# A nanobody against a bacterial glyoxalase

The starting design was a 124-residue nanobody (VHH) that sat across several strands and adjoining loops of a glyoxalase from Pseudomonadota. All structures and outcomes described here were computed, so they are plausible predictions that no measurement has verified.

Target sequence: MIGYVTLGTNNYDKAVAFYDALMGEMGAGRFMESDSFVAWATAPDAPSVCVIKPHDGKPATVGNGVMVALHVESPEKVDALYKKVLELGGTDEGEPGERMDGFYAAYFRDLDGNKLNFFAMTSA

Starting nanobody: QVKLEESGGGSVQTGGSLRLTCAASGRTSSIDYMGWFRQAPGKEREFVSGILLEYGATGYADSVKGRFTISRDNAKNTVDLQMNSLKPEDTAIYYCAAGSTFYGARRPRAYDYWGQGTQVTVSS

Folding the sequences together gives this model.
Amino acid sequence: MIGYVTLGTNNYDKAVAFYDALMGEMGAGRFMESDSFVAWATAPDAPSVCVIKPHDGKPATVGNGVMVALHVESPEKVDALYKKVLELGGTDEGEPGERMDGFYAAYFRDLDGNKLNFFAMTSA
Amino acid sequence: QVKLEESGGGSVQTGGSLRLTCAASGRTSSIDYMGWFRQAPGKEREFVSGILLEYGATGYADSVKGRFTISRDNAKNTVDLQMNSLKPEDTAIYYCAAGSTFYGARRPRAYDYWGQGTQVTVSS
Repeated sequence: MIGYVTLGTNNYDKAVAFYDALMGEMGAGRFMESDSFVAWATAPDAPSVCVIKPHDGKPATVGNGVMVALHVESPEKVDALYKKVLELGGTDEGEPGERMDGFYAAYFRDLDGNKLNFFAMTSA
Repeated sequence: QVKLEESGGGSVQTGGSLRLTCAASGRTSSIDYMGWFRQAPGKEREFVSGILLEYGATGYADSVKGRFTISRDNAKNTVDLQMNSLKPEDTAIYYCAAGSTFYGARRPRAYDYWGQGTQVTVSS
């Protein structure tokens, strides 16, 4: 259903480096890029995460209530990616843990304050 | 409606260069992504390169990366494909295509508009 999501940045080079490292840990690479836009995906027709300089030239802002949830294969992967986010300069928004009914997640903000999580479903 | 016309095809020796141009006319505000596909005799049409018109973001098939460069001129509604270091296996009919999204854009069915094609022949 979702084809792609764009995340605005005021720190393009740093944001691209952040997502290159993070997406690489998820097996995703760049499949489209320019000086103002990068898209990462695991395959050419898979859903993608994108970083963009706003095309109207104004500063990017964080959407209140917007969050991107990134599905990963296990709680162990959630833990590893959360640690990687902090090493890359991301901000904690909820430490790794089970929330309910086998939903294991960690929440963070990227370098521009955009909110994301990593989550895995468990056999609970 | 959008009409696409390719030009610049022809014959060249191995190692040579050609530049293809695709000119879009009609309701060009309805297109956001343009791409090049090619079809060799007896083979399926394959993705070569694409460009997101608003942001200039580009993508390439692995077989042409580093040798081909896609660019656009939004004022002229044209997209060019600079093809360098050509090989006999690049011989094909090259088609310009246009659609409204880069999601799934490496597959022919993602595109609403197609040009008639231009022949590129690379001799050994």

Numbering runs sequentially along each chain, without an antibody scheme. In the binder's CDR3, Phe102 lay against target Tyr4, Phe31, Phe37 and Ala39, a largely aromatic patch, while Tyr103, Arg106 and Arg107 reached the target loop carrying Pro44 and Asp45. CDR2 covered target Met32, Phe37, Ile52 and His55, and its Thr58 hydrogen-bonded backbone to backbone with target Glu33. From CDR1, Tyr33 rested on target Met32.

Each mutant was made from the best design so far, called the template, and compared with it. Mutations came in pairs, so the role of either one is an inference.

## CDR3 and the aromatic patch

If you mutated phenylalanine 102 to asparagine and glycine 104 to methionine, predicted binding went down. The binder's Phe102 had covered the aromatic patch, whereas Gly104 only grazed target Pro44 and Asp45. The mutant could not be placed reliably, but a small polar amide was probably a poor substitute for the ring.

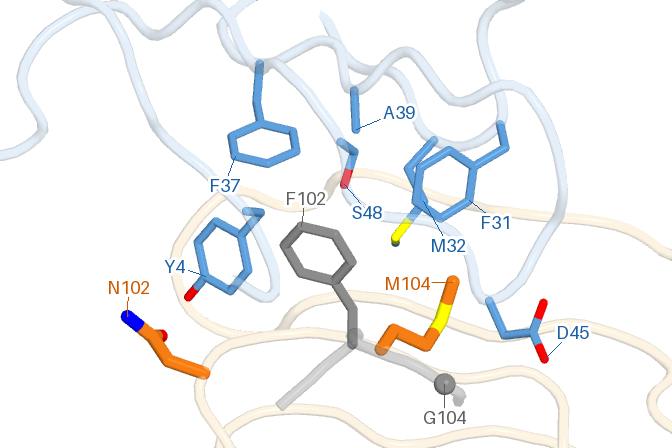
Phenylalanine 102 to asparagine and glycine 104 to methionine, overlaid on the template's pose, with old side chains gray, new ones orange, and target residues including Tyr4, Phe31, Phe37 and Asp45 blue. The close-ups each come from a single predicted structure, whose polar contacts are dashed; the text goes by what most predictions agree on, which may be fewer bonds.

When tyrosine 55 to phenylalanine and phenylalanine 102 to proline were introduced, binding was expected to weaken. Binder Tyr55 had leaned on target Ile52 and His55, and its replacement lacked only the hydroxyl. No dependable complex emerged. Proline, which removed an aromatic ring and constrained the backbone, seemed the likelier cause.

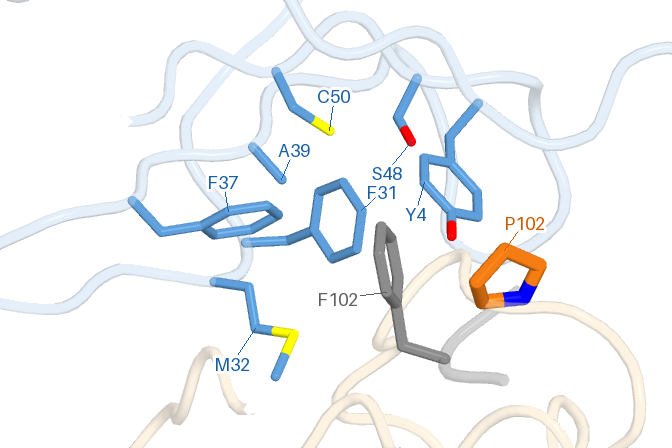
Phenylalanine 102 to proline, near target Tyr4, Phe31 and Phe37.

## CDR2 along the target strand

Per the model, glycine 59 to arginine with threonine 101 to tyrosine probably lowered affinity. The binder's Gly59 had brushed target Phe31 and Met32, and its Thr101 target Tyr4. The new arrangement was uncertain, though light contact need not have meant room for larger side chains.

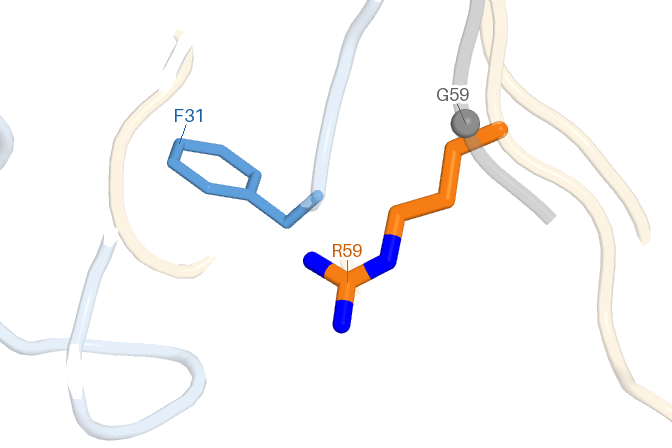
Glycine 59 to arginine, beside target Phe31.

If you changed threonine 58 to isoleucine and glycine 59 to leucine, computed binding fell. The fate of the backbone bond from binder Thr58 to target Glu33 was unknown, since the mutant had no clear placement. Leucine may have crowded target Phe31 and Met32.

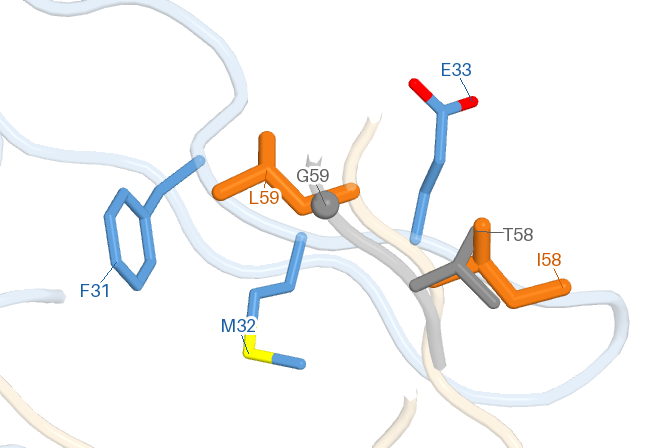
Threonine 58 to isoleucine and glycine 59 to leucine, along target Phe31, Met32 and Glu33.

## CDR2 and the contacts with target Asp45

When isoleucine 51 to leucine and arginine 107 to leucine were introduced, binding was predicted to improve. Binder position 51 only skimmed target Met32, before and after. Position 107 traded a salt bridge with target Asp45 for packing against both Pro44 and Asp45, while binder Arg106 left that proline. A nonpolar contact with the proline ring may have been worth more than a charge pair competing with water. Both mutations entered the template.

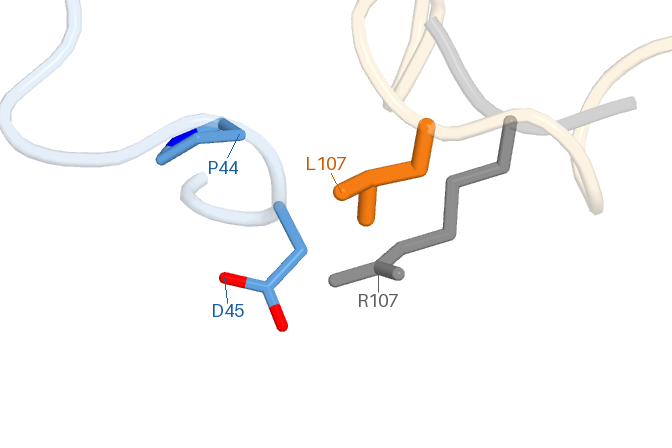
Arginine 107 to leucine, with target Pro44 and Asp45.

According to the model, tyrosine 55 to asparagine with leucine 107 to serine probably reduced affinity. In this template, binder Tyr55 lay against target Phe37 and Ile52 and made a backbone hydrogen bond to target Ser34. The new contacts could not be trusted, but small polar side chains presumably covered less of that surface and of target Pro44.

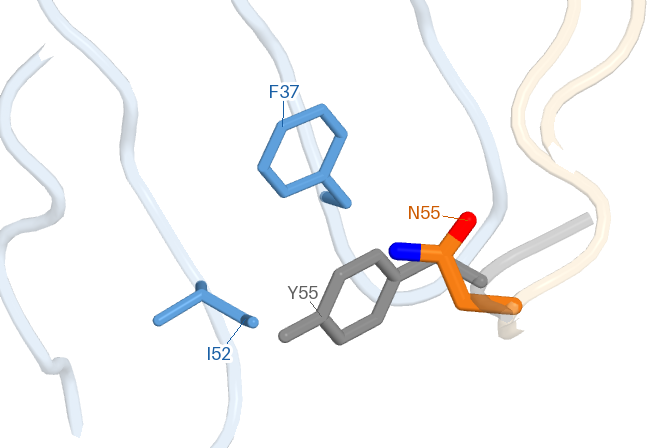
Tyrosine 55 to asparagine, near target Phe37 and Ile52.

If you mutated glycine 59 to leucine and arginine 109 to serine, predicted binding dropped sharply. The template's Arg109 had formed a salt bridge with target Asp45, which serine could not supply. Losing it may have compounded crowding near target Phe31 and Met32, although no reliable structure showed this.

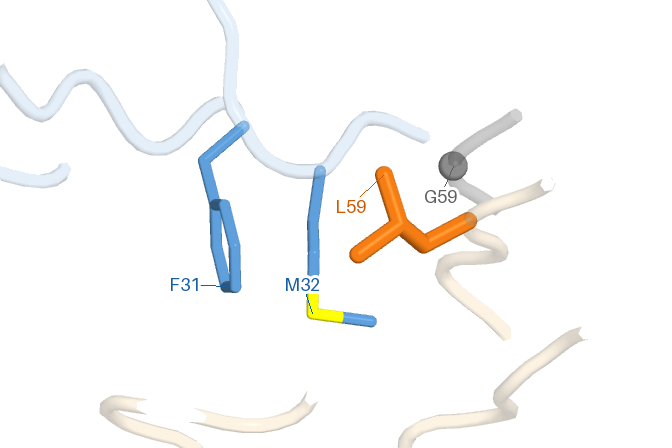
Glycine 59 to leucine, beside target Phe31 and Met32.

## Around target Phe31, Met32 and Pro44

With tyrosine 33 to valine and alanine 105 to valine introduced, binding was expected to improve greatly. Binder position 33 gave up its contact with target Met32. Meanwhile binder Val105 settled against target Phe31 and Met32, where alanine had scarcely reached Phe31. Its branched side chain plausibly filled this hydrophobic surface better, taking over from the tyrosine.

Elsewhere, binder Phe102 gained target Cys50, and binder Arg106 regained target Pro44 but lost a hydrogen bond to the target's Phe31 backbone. Binder Tyr103 stopped packing against target Asp45. This mutant became the template.

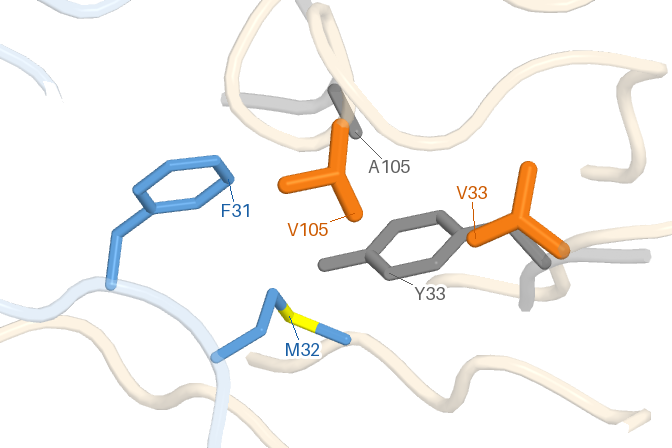
Alanine 105 to valine and tyrosine 33 to valine, with target Phe31 and Met32.

Per the model, valine 105 to alanine with arginine 106 to tryptophan probably lowered affinity. Alanine kept target Phe31 but lost Met32, while tryptophan touched target Phe31 and Pro44 just as arginine had. This was consistent with valine's extra reach mattering.

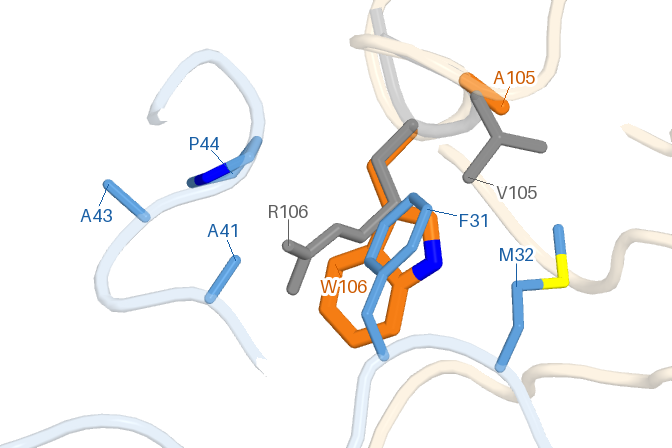
Arginine 106 to tryptophan and valine 105 to alanine, near target Phe31, Met32 and Pro44.

If you changed arginine 106 to glycine and leucine 107 to tyrosine, computed binding fell steeply. Glycine lost target Phe31 and hardly met Pro44, and tyrosine kept only target Asp45. Binder Phe102 also lost target Cys50, though binder Leu52 gained target Met32. Uncovering the proline at both positions likely contributed.

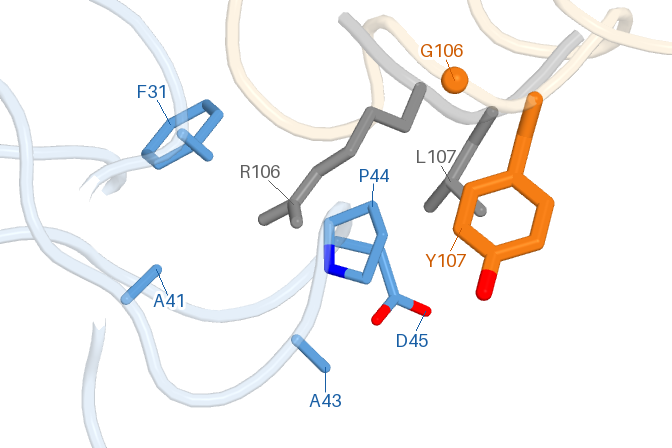
Arginine 106 to glycine and leucine 107 to tyrosine, near target Phe31, Pro44 and Asp45.

When tyrosine 55 to serine and arginine 106 to aspartate were introduced, binding was predicted to weaken greatly. The tyrosine had rested on target Phe37 and His55, and the arginine on target Phe31 and Pro44. The mutant's position was unresolved, but it lacked the tyrosine ring and may have brought a negative charge too near target Asp45.

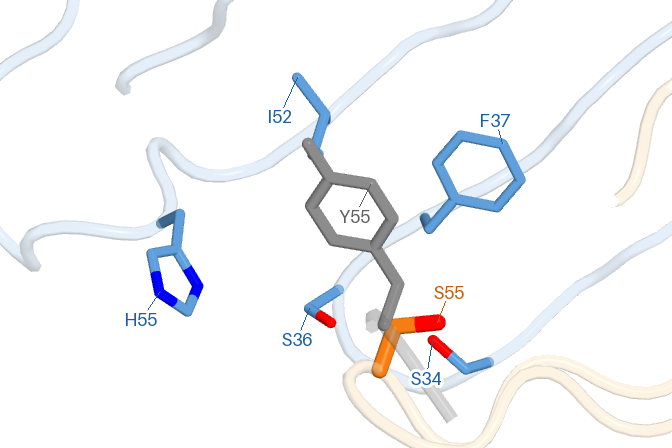
Tyrosine 55 to serine, near target Phe37, Ile52 and His55.

## The aromatic patch and its borders

In the model, glycine 99 to alanine with phenylalanine 102 to tryptophan probably boosted affinity. Binder position 99 made no lasting target contact in either form. Tryptophan kept target Tyr4, Phe31, Phe37 and Cys50 and added Ala39, while binder Leu52 gained target Met32. The larger ring likely covered the patch more fully, though alanine may also have steadied the loop. Both mutations were carried forward.

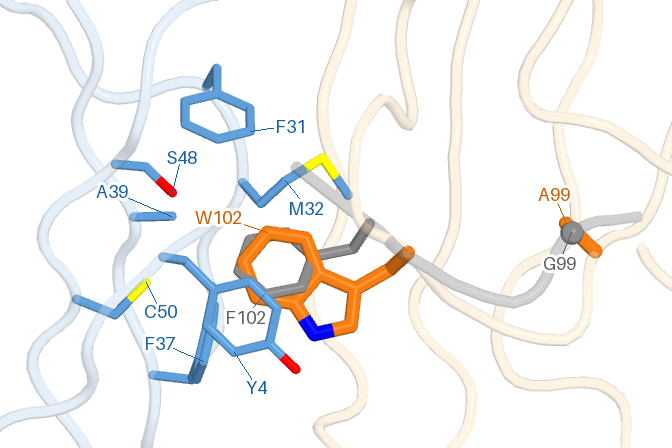
Phenylalanine 102 to tryptophan and glycine 99 to alanine, with target Tyr4, Phe31, Phe37, Ala39 and Cys50.

If you mutated glutamate 54 to isoleucine and leucine 107 to tyrosine, predicted binding went far down. Binder position 54 stayed against target His55. Tyrosine gained a hydrogen bond to target Asp45 but again left Pro44, and binder Arg106 moved its hydrogen bond from the backbone of target Ala43 to that of Phe31. The new polar contacts apparently did not repay the losses.

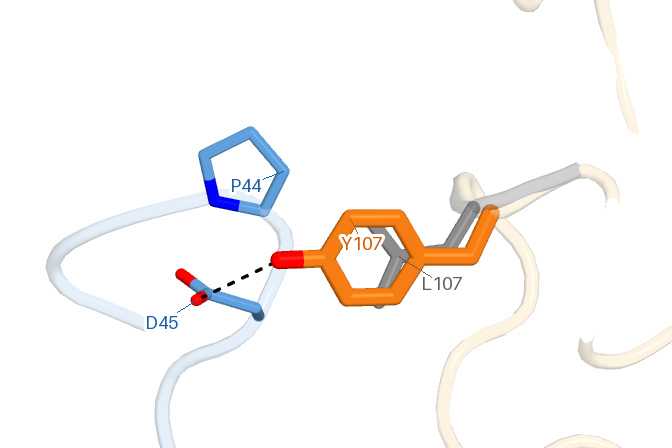
Leucine 107 to tyrosine, beside target Pro44 and Asp45.

With leucine 52 to tyrosine and tyrosine 55 to glutamine introduced, binding was expected to weaken substantially. Leucine's packing on target Met32 and Phe37 dwindled to a glancing touch of Met32. Glutamine merely brushed target Phe37 and Ile52 and lacked the backbone bond to Ser34. Binder Trp102 and Val105 both lost target Phe31, and binder Arg106 its bond to target Ala43, suggesting that CDR2 helped seat CDR3.

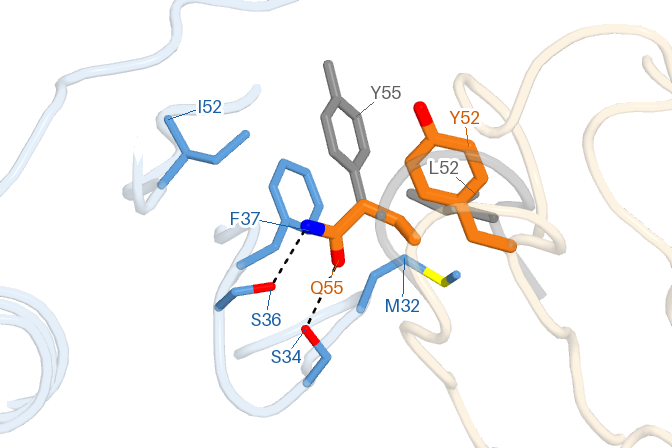
Tyrosine 55 to glutamine and leucine 52 to tyrosine, near target Met32, Ser34, Phe37 and Ile52.

Per the model, alanine 57 to tyrosine with tryptophan 102 to isoleucine probably cut affinity severely. Binder Ala57 had fitted against target Met32, Glu33 and Phe37. No convincing complex resulted. Tyrosine may have been too large there, and isoleucine too small for the aromatic patch.

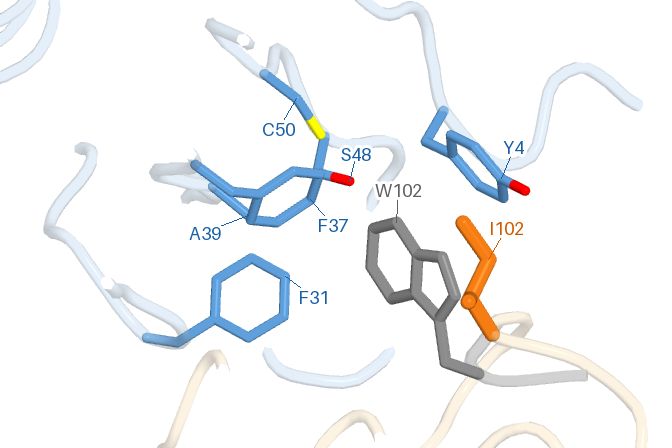
Tryptophan 102 to isoleucine, overlaid on the template's pose near target Tyr4, Phe31 and Phe37.

If you changed glycine 50 to arginine and leucine 107 to valine, computed binding dropped heavily. Binder Gly50 had just reached target Met32, perhaps leaving no room for arginine, and valine may have fallen short of target Pro44 and Asp45. The mutant's placement was too uncertain to check either idea.

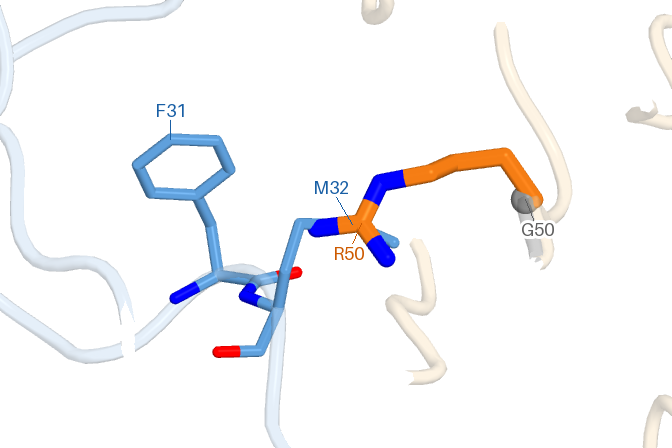
Glycine 50 to arginine, overlaid on the template's pose beside target Phe31 and Met32.

When threonine 58 to tryptophan and tryptophan 102 to phenylalanine were introduced, binding was predicted to weaken. Binder Trp58 preserved the backbone bond with target Glu33 and added packing on Glu33 and Ser34. Binder Phe102, however, lost target Ala39 and Cys50, which supported a preference for the larger ring there.

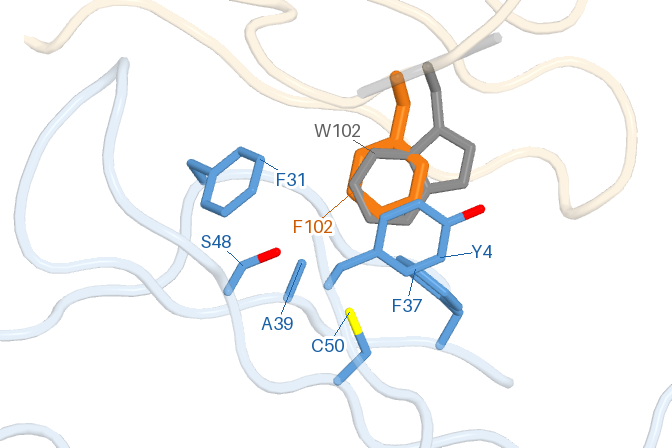
Tryptophan 102 to phenylalanine, with target Tyr4, Phe31, Phe37, Ala39 and Cys50.

## The whole interface

The best design carried Val33, Leu51, Ala99, Trp102, Val105 and Leu107. It was predicted to bind far better than the start, with moderate confidence in its modelled interface.

Final nanobody: QVKLEESGGGSVQTGGSLRLTCAASGRTSSIDVMGWFRQAPGKEREFVSGLLLEYGATGYADSVKGRFTISRDNAKNTVDLQMNSLKPEDTAIYYCAAASTWYGVRLPRAYDYWGQGTQVTVSS

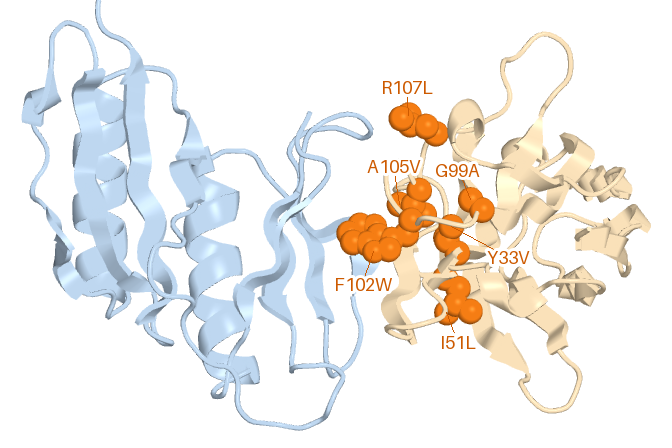
The final complex, with the target pale blue, the binder pale orange and side chains that differ from the start as orange spheres.

In CDR3, the predictions favored a large aromatic at binder position 102, with tryptophan the best tried, over the target's aromatic patch. They also favored valine at 105 against target Phe31 and Met32, arginine at 106 spanning target Phe31, Ala43 and Pro44, and leucine at 107 on target Pro44 and Asp45. In CDR2, they favored keeping Leu52, Tyr55 and the small Ala57 around target Phe37, along with the backbone bond from Thr58 to target Glu33.

With the caution that no mutation was tested alone, the predictions argued against bulk at binder positions 50, 57 and 59, nonaromatic residues at 102, and giving up Tyr55, Arg106, Leu107 or Arg109.